User: What surface does this nanobody cover on the bacterial transcription factor NusG?

Target: MAEKEKKDESASDLKWYVVQTFTGWENRVKTNIEHVLLREGLAHKLGRVYIPQKRYIDTKGGKKRELMRNVMPGYVFILMEPDEEVFALVQKIQGVSTFLGEDGKPTAIPLNEIQSILELGEERGERPKAAINFHVGDQVKVVEGPFQNFVATIEQIDEERGRLKVAVSIFGRETSVELDVTQVEAV

Starting nanobody: QVQLQESGGGLVQPGGSLRLSCAASGLTPSIYAMGWFRQAPGKEREFVAMIRLINGYTDYADSVKGRFTISRDNGKNTVYLQMDSLKPEDTAVYYCAAYDALLSGNYGEEGVASWGQGTQVTVSS

Folding the sequences together gives this model.
């Protein structure tokens, strides 16, 4: 009889996945993912649930306070062991539209892409004044920050704040990201 | 720049107990678990225990199951290893470890981004 033991299955091979959610539901979905997997005895399948947020300083009315801003609305990132039961449970959570992936199957995100997403959560100070030379629909190249070297299309321009809302091709799809005007250049 | 500082090592008799502490600072968003490894003289460093920061899920090496308990405080800056029923073979330097999801999704050394300096545990009669 074979006396060998199977390798320890508890040594999980966690990978990053993305779910698309209703905008504004990201924290609710995060909480429910954590709760559902714990309740179903699947806590060992979950490593982390991440929502990219930036800390900024609001100085309205002379009082400084730190606020958190979601910089990728409608997306929640999950470090988890790939498992059909986990995918099914997460997809049933209210506010979840779908996992991103190929042919309706969740696909793990390459580490270099998730590294860029994790870096989006860096603190930003006061923005510099900048002239806006771009128009909606222009293609630009990101020259600074976590999306450096990506090509993006301008969706909206906030001239007063010097901010751009751009579409970046990540996760196999166009994804809306907010950038500073100084982080891009004309293609 | 995750920084880990262990404390609580020492000399104890077989059957005794020790509690190790690991104070962490500078945790980044990619750090998802913390754990303990140990290295006895002349041996490879081996996994002891880990705890997931999101939900407190724990896992243990077979050699310490039922005797060691990993935990963390609610402030999430300190991880503990309660070691009970200590044996001479538990004698080792114990290292705190922080796991980085950007390196690996498993609990081996290849997933560890940061190590503590180590604390000596000696179990002798």
């Amino acid at each position: 009889m074979a006396e060998k033991e199977k390798k320890d299955e508890s040594a999980s091979d966690l990978k990053w996945y993305v779910v698309q959610t209703f905008t504004g539901w990201e924290n609710r979905v995060k909480t429910n993912i954590e709760h559902v997997l714990l309740r179903e005895g699947l806590a060992h399948k979950l490593g982390r649930v991440y929502i990219p947020q930036k800390r900024y300083i609001d100085t309205k009315g002379g009082k400084k306070r730190e606020l958190m801003r979601n910089v990728m609305p409608g997306y929640v990132f999950i470090l988890m062991e790939p498992d059909e039961e986990v995918f099914a449970l997460v997809q049933k959570i209210q506010g979840v539209s779908t996992f991103l992936g190929e042919d309706g199957k969740p696909t793990a995100i390459p580490l270099n892409e998730i590294q860029s997403i994790l870096e989006l959560g860096e603190e930003r100070g006061e923005r510099p004044k900048a002239a806006i030379n771009f128009h909606v629909g222009d293609q630009v190249k990101v020259v600074e920050g976590p999306f450096q070297n990506f090509v993006a299309t301008i969706e909206q321009i906030d001239e007063e704040r010097g901010r751009l809302k751009v579409a970046v091709s990540i996760f196999g799809r166009e994804t809306s990201v907010e950038l500073d005007v100084t982080q891009v250049e004309a293609v | 720049q995750v920084q880990l500082q262990e404390s609580g090592g020492g000399l104890v008799q077989p059957g005794g107990s020790l509690r190790l502490s690991c104070a962490a600072s500078g945790l980044t968003p990619s750090i998802y678990a913390m754990g303990w490894f140990r290295q006895a003289p002349g041996k490879e460093r081996e996994f002891v225990a880990m705890i997931r920061l999101i939900n407190g899920y724990t896992d243990y090496a077979d050699s310490v199951k039922g005797r060691f308990t990993i935990s963390r405080d609610n402030g999430k800056n300190t991880v503990y290893l309660q070691m009970d029923s200590l044996k001479p073979e538990d004698t080792a330097v114990y290292y705190c470890a922080a796991y980085d999801a950007l390196l690996s999704g498993n609990y081996g050394e290849e997933g560890v981004a940061s190590w503590g300096q180590g604390t000596q545990v000696t179990v002798s009669s």

Advisor: It covers a patch of strands, loops and helices. CDR1 lies against the target's Leu14, Gly47, Arg48, Tyr50 and Leu79. CDR2 meets Glu34 and the stretch from Ala43 to Val49, while CDR3 reaches Trp16 and the helix carrying Ile114, Gln115 and Leu118. Numbering runs sequentially along each chain, without an antibody scheme. All structures and effects here come from comparing computed models, and none is measured.

User: Taking the starting nanobody as the baseline, what do Tyr57→Phe and Ala101→Met do?

Advisor: They bring a large predicted loss. In the baseline, the binder's Tyr57 rests against the target's His44, and Ala101 against Trp16 and Leu79. The mutant has no reliable placement. Methionine may crowd the alanine's site, but the missing tyrosine hydroxyl could also matter.

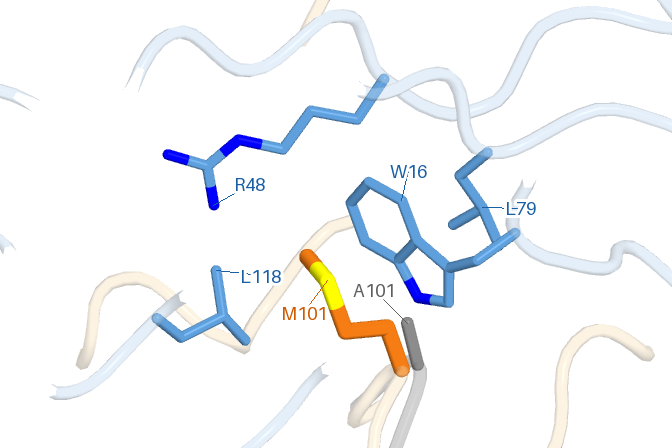
Ala101→Met near the target's Trp16, Arg48, Leu79 and Leu118, with the old side chain gray, the new one orange and target residues blue. Only one of the repeated predictions is pictured each time, with dashes for its possible hydrogen bonds; the text follows the consensus of the predictions, so the two can differ.

User: What about Tyr57→Ser with Leu102→Tyr?

Advisor: The predicted loss is large, and the binding geometry becomes uncertain. Serine removes the ring that meets the target's His44. Tyrosine puts a bulkier, more polar group where leucine fits against the target's Ile114, Gln115 and Leu118. Either could be responsible.

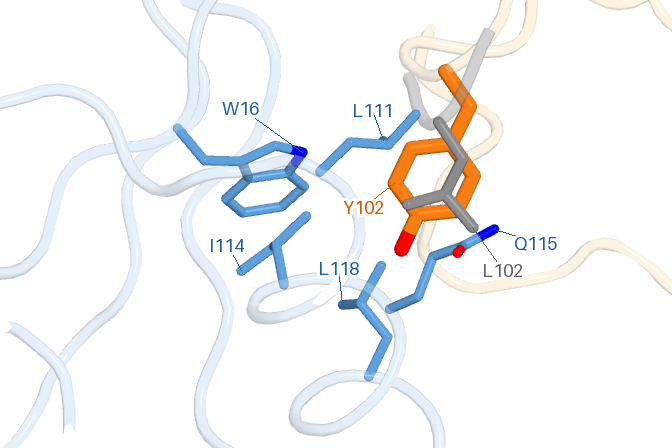
Leu102→Tyr beside the target's Trp16, Leu111, Ile114, Gln115 and Leu118.

User: And Gly105→Met with Tyr107→Ile?

Advisor: This mutant shows a predicted loss. Gly105's backbone hydrogen bond to the target's Leu14 gives way to methionine packing against Asp13, Leu14 and Leu111. Ile107 grazes the target's Ala11, where tyrosine has no lasting contact, and the binder's Arg52 stops packing against Leu46. The new nonpolar contacts apparently do not make up for what is lost.

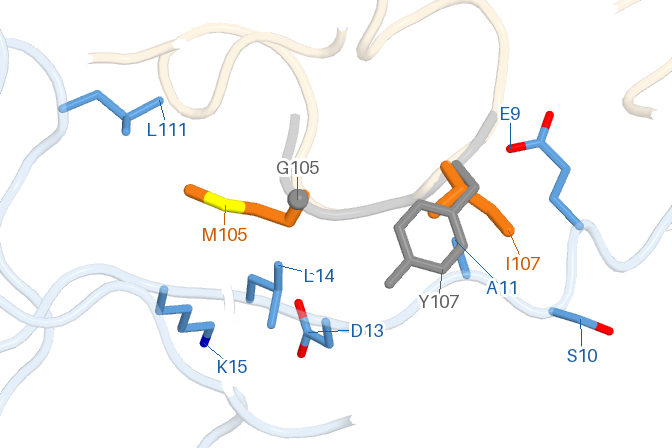
Gly105→Met and Tyr107→Ile near the target's Ala11, Asp13, Leu14 and Leu111.

User: How does Ala101→Val fare alone?

Advisor: It causes a large predicted loss. Alanine's methyl group sits against the target's Trp16 and Leu79, whereas the valine mutant finds no dependable position. Valine is also nonpolar, so the likely problem is its extra, branched bulk.

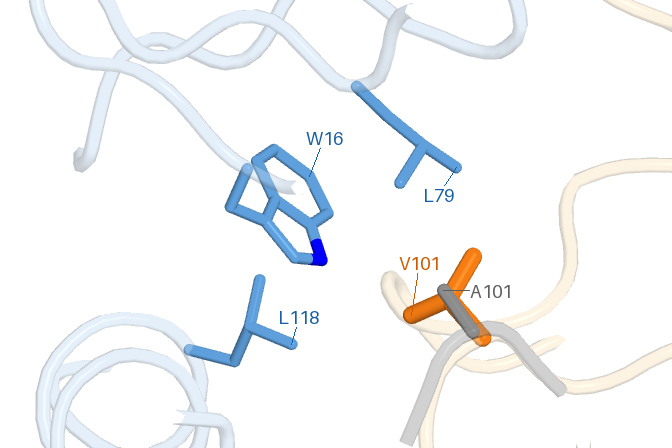
Ala101→Val beside the target's Trp16, Leu79 and Leu118.

User: What happens with Ala101→Glu and Gly105→Thr?

Advisor: A large predicted loss follows, with no trustworthy complex to inspect. Glutamate brings size and charge to the greasy site at the target's Trp16 and Leu79. Threonine might restrict the loop where glycine bonds to the target's Leu14. Their effects cannot be separated.

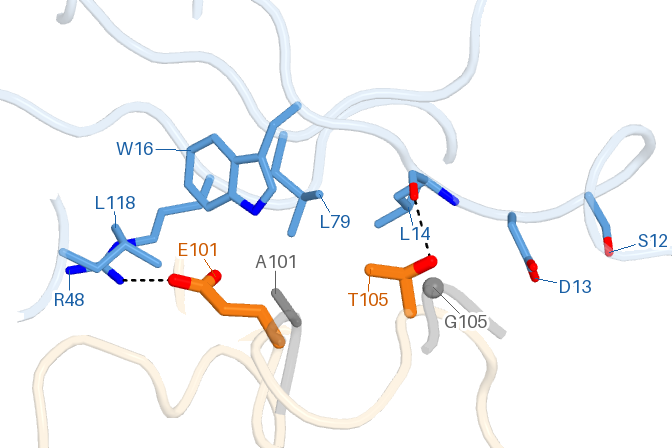
Ala101→Glu and Gly105→Thr near the target's Asp13, Leu14, Trp16 and Leu79.

User: What does Asn55→Phe do?

Advisor: It gives a large predicted loss. Asparagine hydrogen-bonds to the backbone of the target's Ala43, which a phenylalanine side chain cannot do. The mutant's placement is unresolved, so the lost bond and the added bulk are both plausible causes.

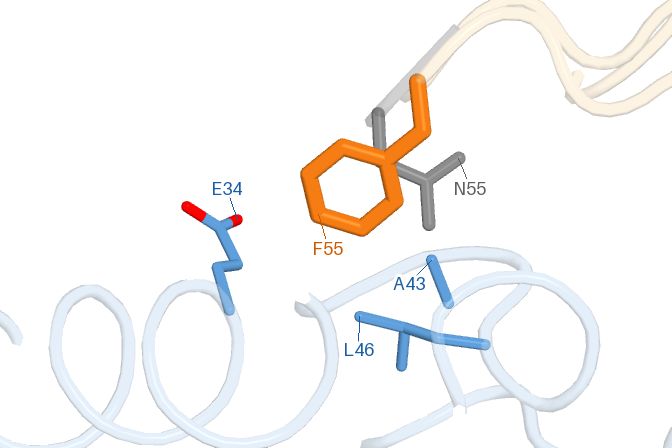
Asn55→Phe beside the target's Glu34, Ala43 and Leu46.

User: And Ile54→Leu together with Tyr57→Phe?

Advisor: The pair produces a large predicted loss and no convincing binding mode. Ile54 nestles against the target's Glu34 and Leu46 through Val49, and leucine's different branching may fit poorly there. Phenylalanine keeps a ring for the target's His44 but lacks the hydroxyl. Neither swap is isolated.

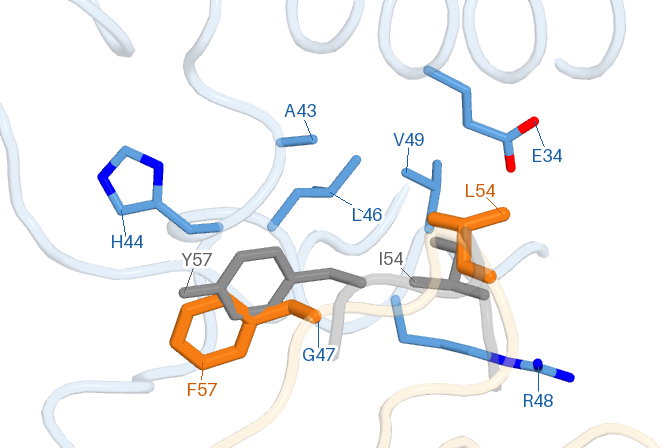
Ile54→Leu and Tyr57→Phe near the target's Glu34, His44, Leu46 and Val49.

User: What about Tyr57→Asn by itself?

Advisor: That is a large predicted loss, and the nanobody no longer docks reliably. A short amide probably cannot replace tyrosine's broad contact with the target's His44. The phenylalanine and serine mutants also lose, but they carry other swaps, so the hydroxyl's role stays open.

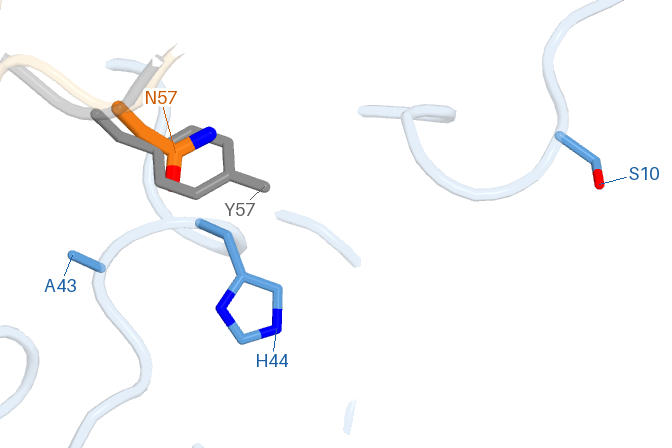
Tyr57→Asn near the target's Ser10, Ala43 and His44.

User: How about Ile54→Val with Tyr107→His?

Advisor: Together they give a predicted gain and become the baseline. Valine keeps isoleucine's contacts with the target's Glu34, Leu46, Gly47 and Arg48 but gives up Val49. Neither tyrosine nor histidine at 107 holds a steady contact. The binder's Asn55 now packs against Ala43, while its Arg52 stops packing against Leu46. Valine may let CDR2 settle differently, though the contacts do not show which swap helps.

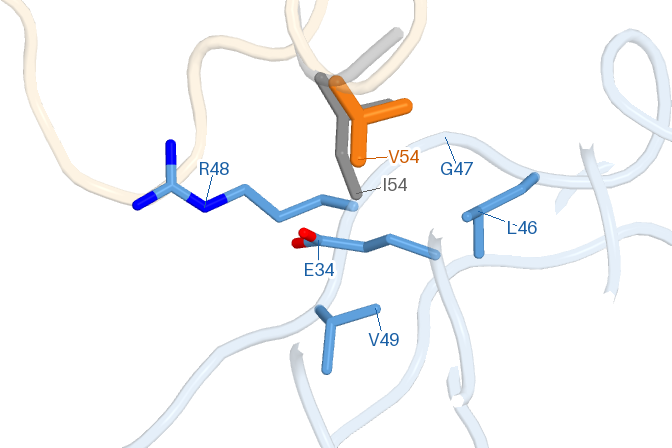
Ile54→Val beside the target's Glu34, Leu46, Gly47, Arg48 and Val49.

User: From there, what does Arg52→Ile do?

Advisor: The result is a large predicted loss. Arginine hydrogen-bonds to the backbone of the target's His44 and Leu46, while isoleucine only rests against Gly47. This stretch of backbone seems to need a long side chain that donates hydrogen bonds.

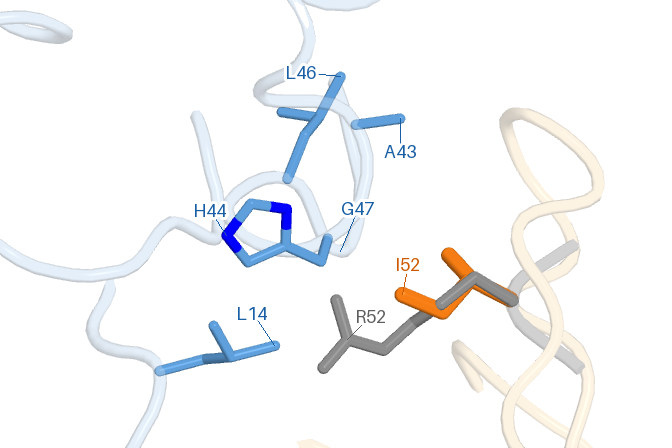
Arg52→Ile near the target's Leu14, His44, Leu46 and Gly47.

User: And Tyr32→Met with Ala101→Trp?

Advisor: The models give a large predicted loss and cannot place the mutant with confidence. Methionine removes the ring lying against the target's Leu14, Gly47 and Leu79. Tryptophan adds far more bulk beside the target's Trp16 than valine does, so crowding is plausible, although either swap could contribute.

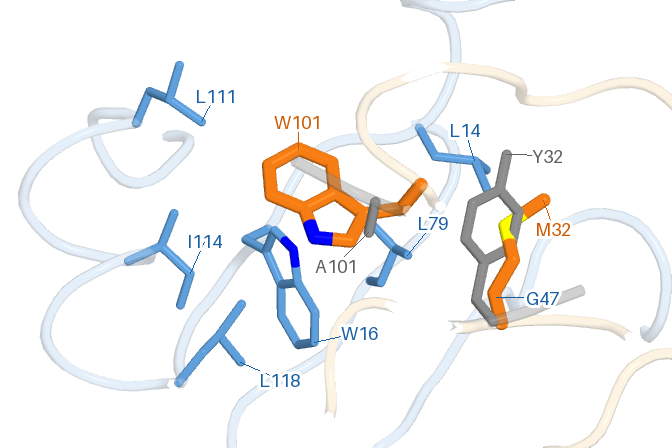
Tyr32→Met and Ala101→Trp near the target's Leu14, Trp16, Gly47 and Leu79.

User: What comes of Gly105→Lys?

Advisor: It yields a predicted gain and joins the baseline. Gly105 has no steady contact in the preceding baseline, and lysine only brushes the target's Asp13. Its neighbors change more: the binder's Asn106 now packs against Leu14 and hydrogen-bonds to its backbone, and His107's backbone bonds to Asp13. Lysine may favor a loop shape that allows these bonds, perhaps helped by attraction to the acidic Asp13.

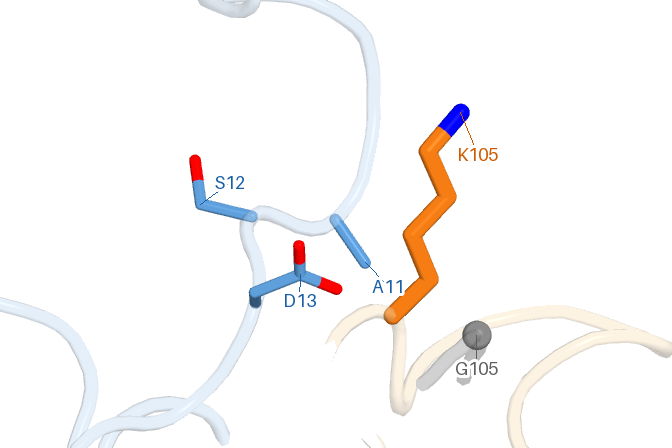
Gly105→Lys near the target's Ala11, Ser12 and Asp13.

User: What about Pro29→Thr?

Advisor: The prediction is essentially unchanged, so the baseline keeps proline. Threonine retains the backbone hydrogen bond to the target's Arg48 and the packing against Tyr50, losing only the contact with Leu118. That contact appears dispensable.

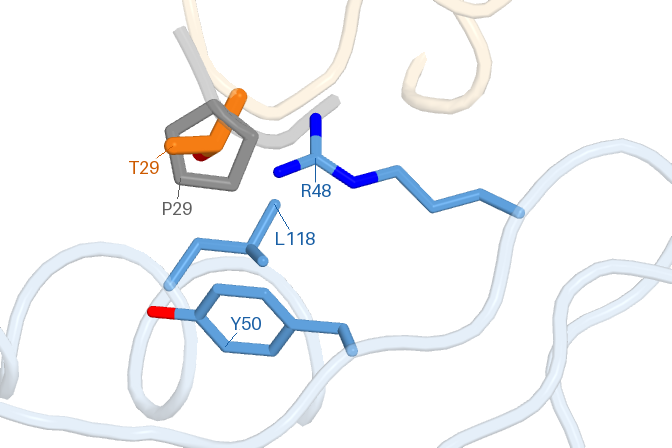
Pro29→Thr beside the target's Arg48, Tyr50 and Leu118.

User: And Ser30→Asp with Ser104→Asn?

Advisor: They amount to a predicted loss. Position 30 skims the target's Leu118 either way, and Asn104 adds a faint contact with Leu14 to serine's with Asp13 and Leu111. However, the binder's Asn106 loses its hydrogen bonds to Asp13 and Leu14 and its packing against Leu14. That disruption probably explains the loss, whichever swap causes it.

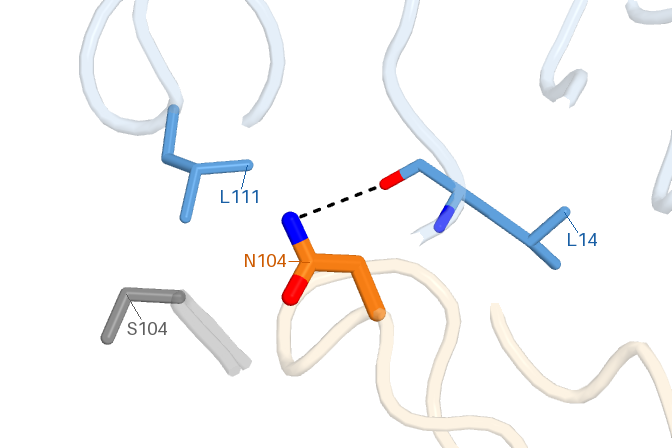
Ser104→Asn near the target's Leu14 and Leu111, with the old binder laid onto the new pose.

User: How does Ser104→Thr compare with the baseline?

Advisor: It comes out about level in the predictions, and serine stays. Both small hydroxyl side chains make only glancing contact with the target's Asp13 and Leu111, so there seems to be room for the extra methyl group.

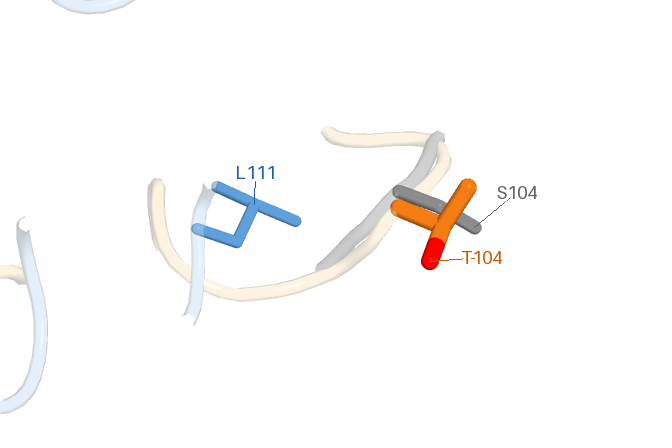
Ser104→Thr beside the target's Leu111.

User: What do Arg52→Lys and Lys105→Glu do?

Advisor: This combination brings a predicted loss. Lys52 preserves the hydrogen bonds to the backbone of the target's His44 and Leu46. Glu105 still grazes the target's Asp13, but the binder's His107 loses its backbone bond to that residue. Repulsion between the two acids is a reasonable inference, though a cost from Lys52 cannot be excluded.

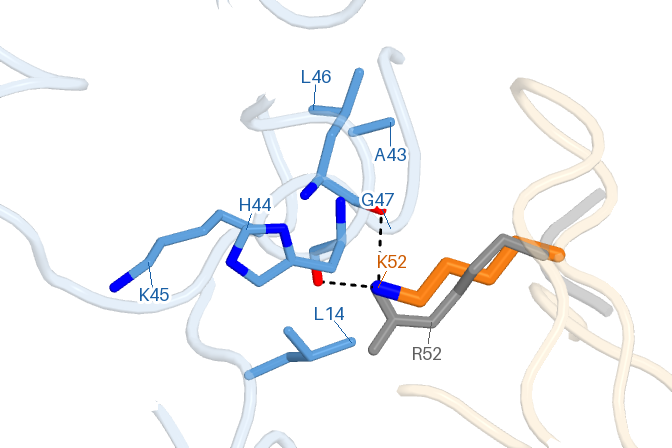
Arg52→Lys near the target's Leu14, His44, Leu46 and Gly47.

User: Which design is best overall?

Advisor: The one carrying Ile54→Val, Gly105→Lys and Tyr107→His. It shows a large predicted gain over the start, with moderate confidence in the modelled interface.

Final nanobody: QVQLQESGGGLVQPGGSLRLSCAASGLTPSIYAMGWFRQAPGKEREFVAMIRLVNGYTDYADSVKGRFTISRDNGKNTVYLQMDSLKPEDTAVYYCAAYDALLSKNHGEEGVASWGQGTQVTVSS

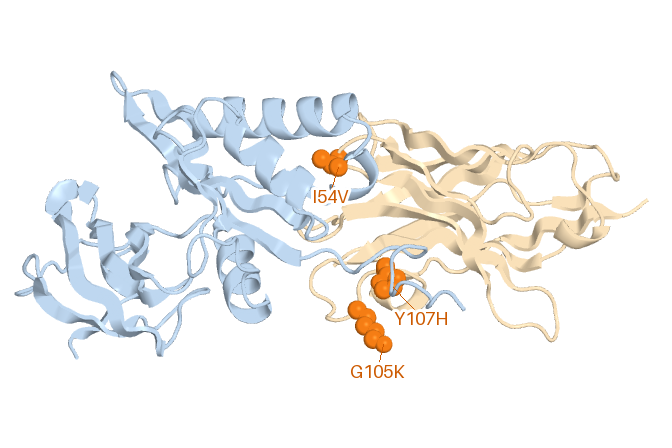
The final complex, with the target pale blue, the binder pale orange and side chains that differ from the start as orange spheres.

User: So what does this target want from a binder?

Advisor: In CDR2, the predictions favor hydrogen-bond donors facing the target's backbone: Arg52 for His44 and Leu46, and Asn55 for Ala43. They also favor the ring of Tyr57 against His44 and compact Val54 beside Leu46 and Gly47, although valine's benefit is seen only together with His107.

In CDR3, they favor tiny Ala101 against the target's Trp16 and Leu79, and Lys105 beside Asn106 and His107, which hydrogen-bond to the target's loop at Asp13 and Leu14. The binder's Tyr32 and Leu102 supply further packing, though neither is changed alone. Positions 29 and 104 tolerate threonine.

The predictions argue against enlarging Ala101, shrinking Tyr57, making positions 52 or 55 nonpolar, disturbing Asn106's bonds and, more tentatively, placing an acid next to the target's Asp13.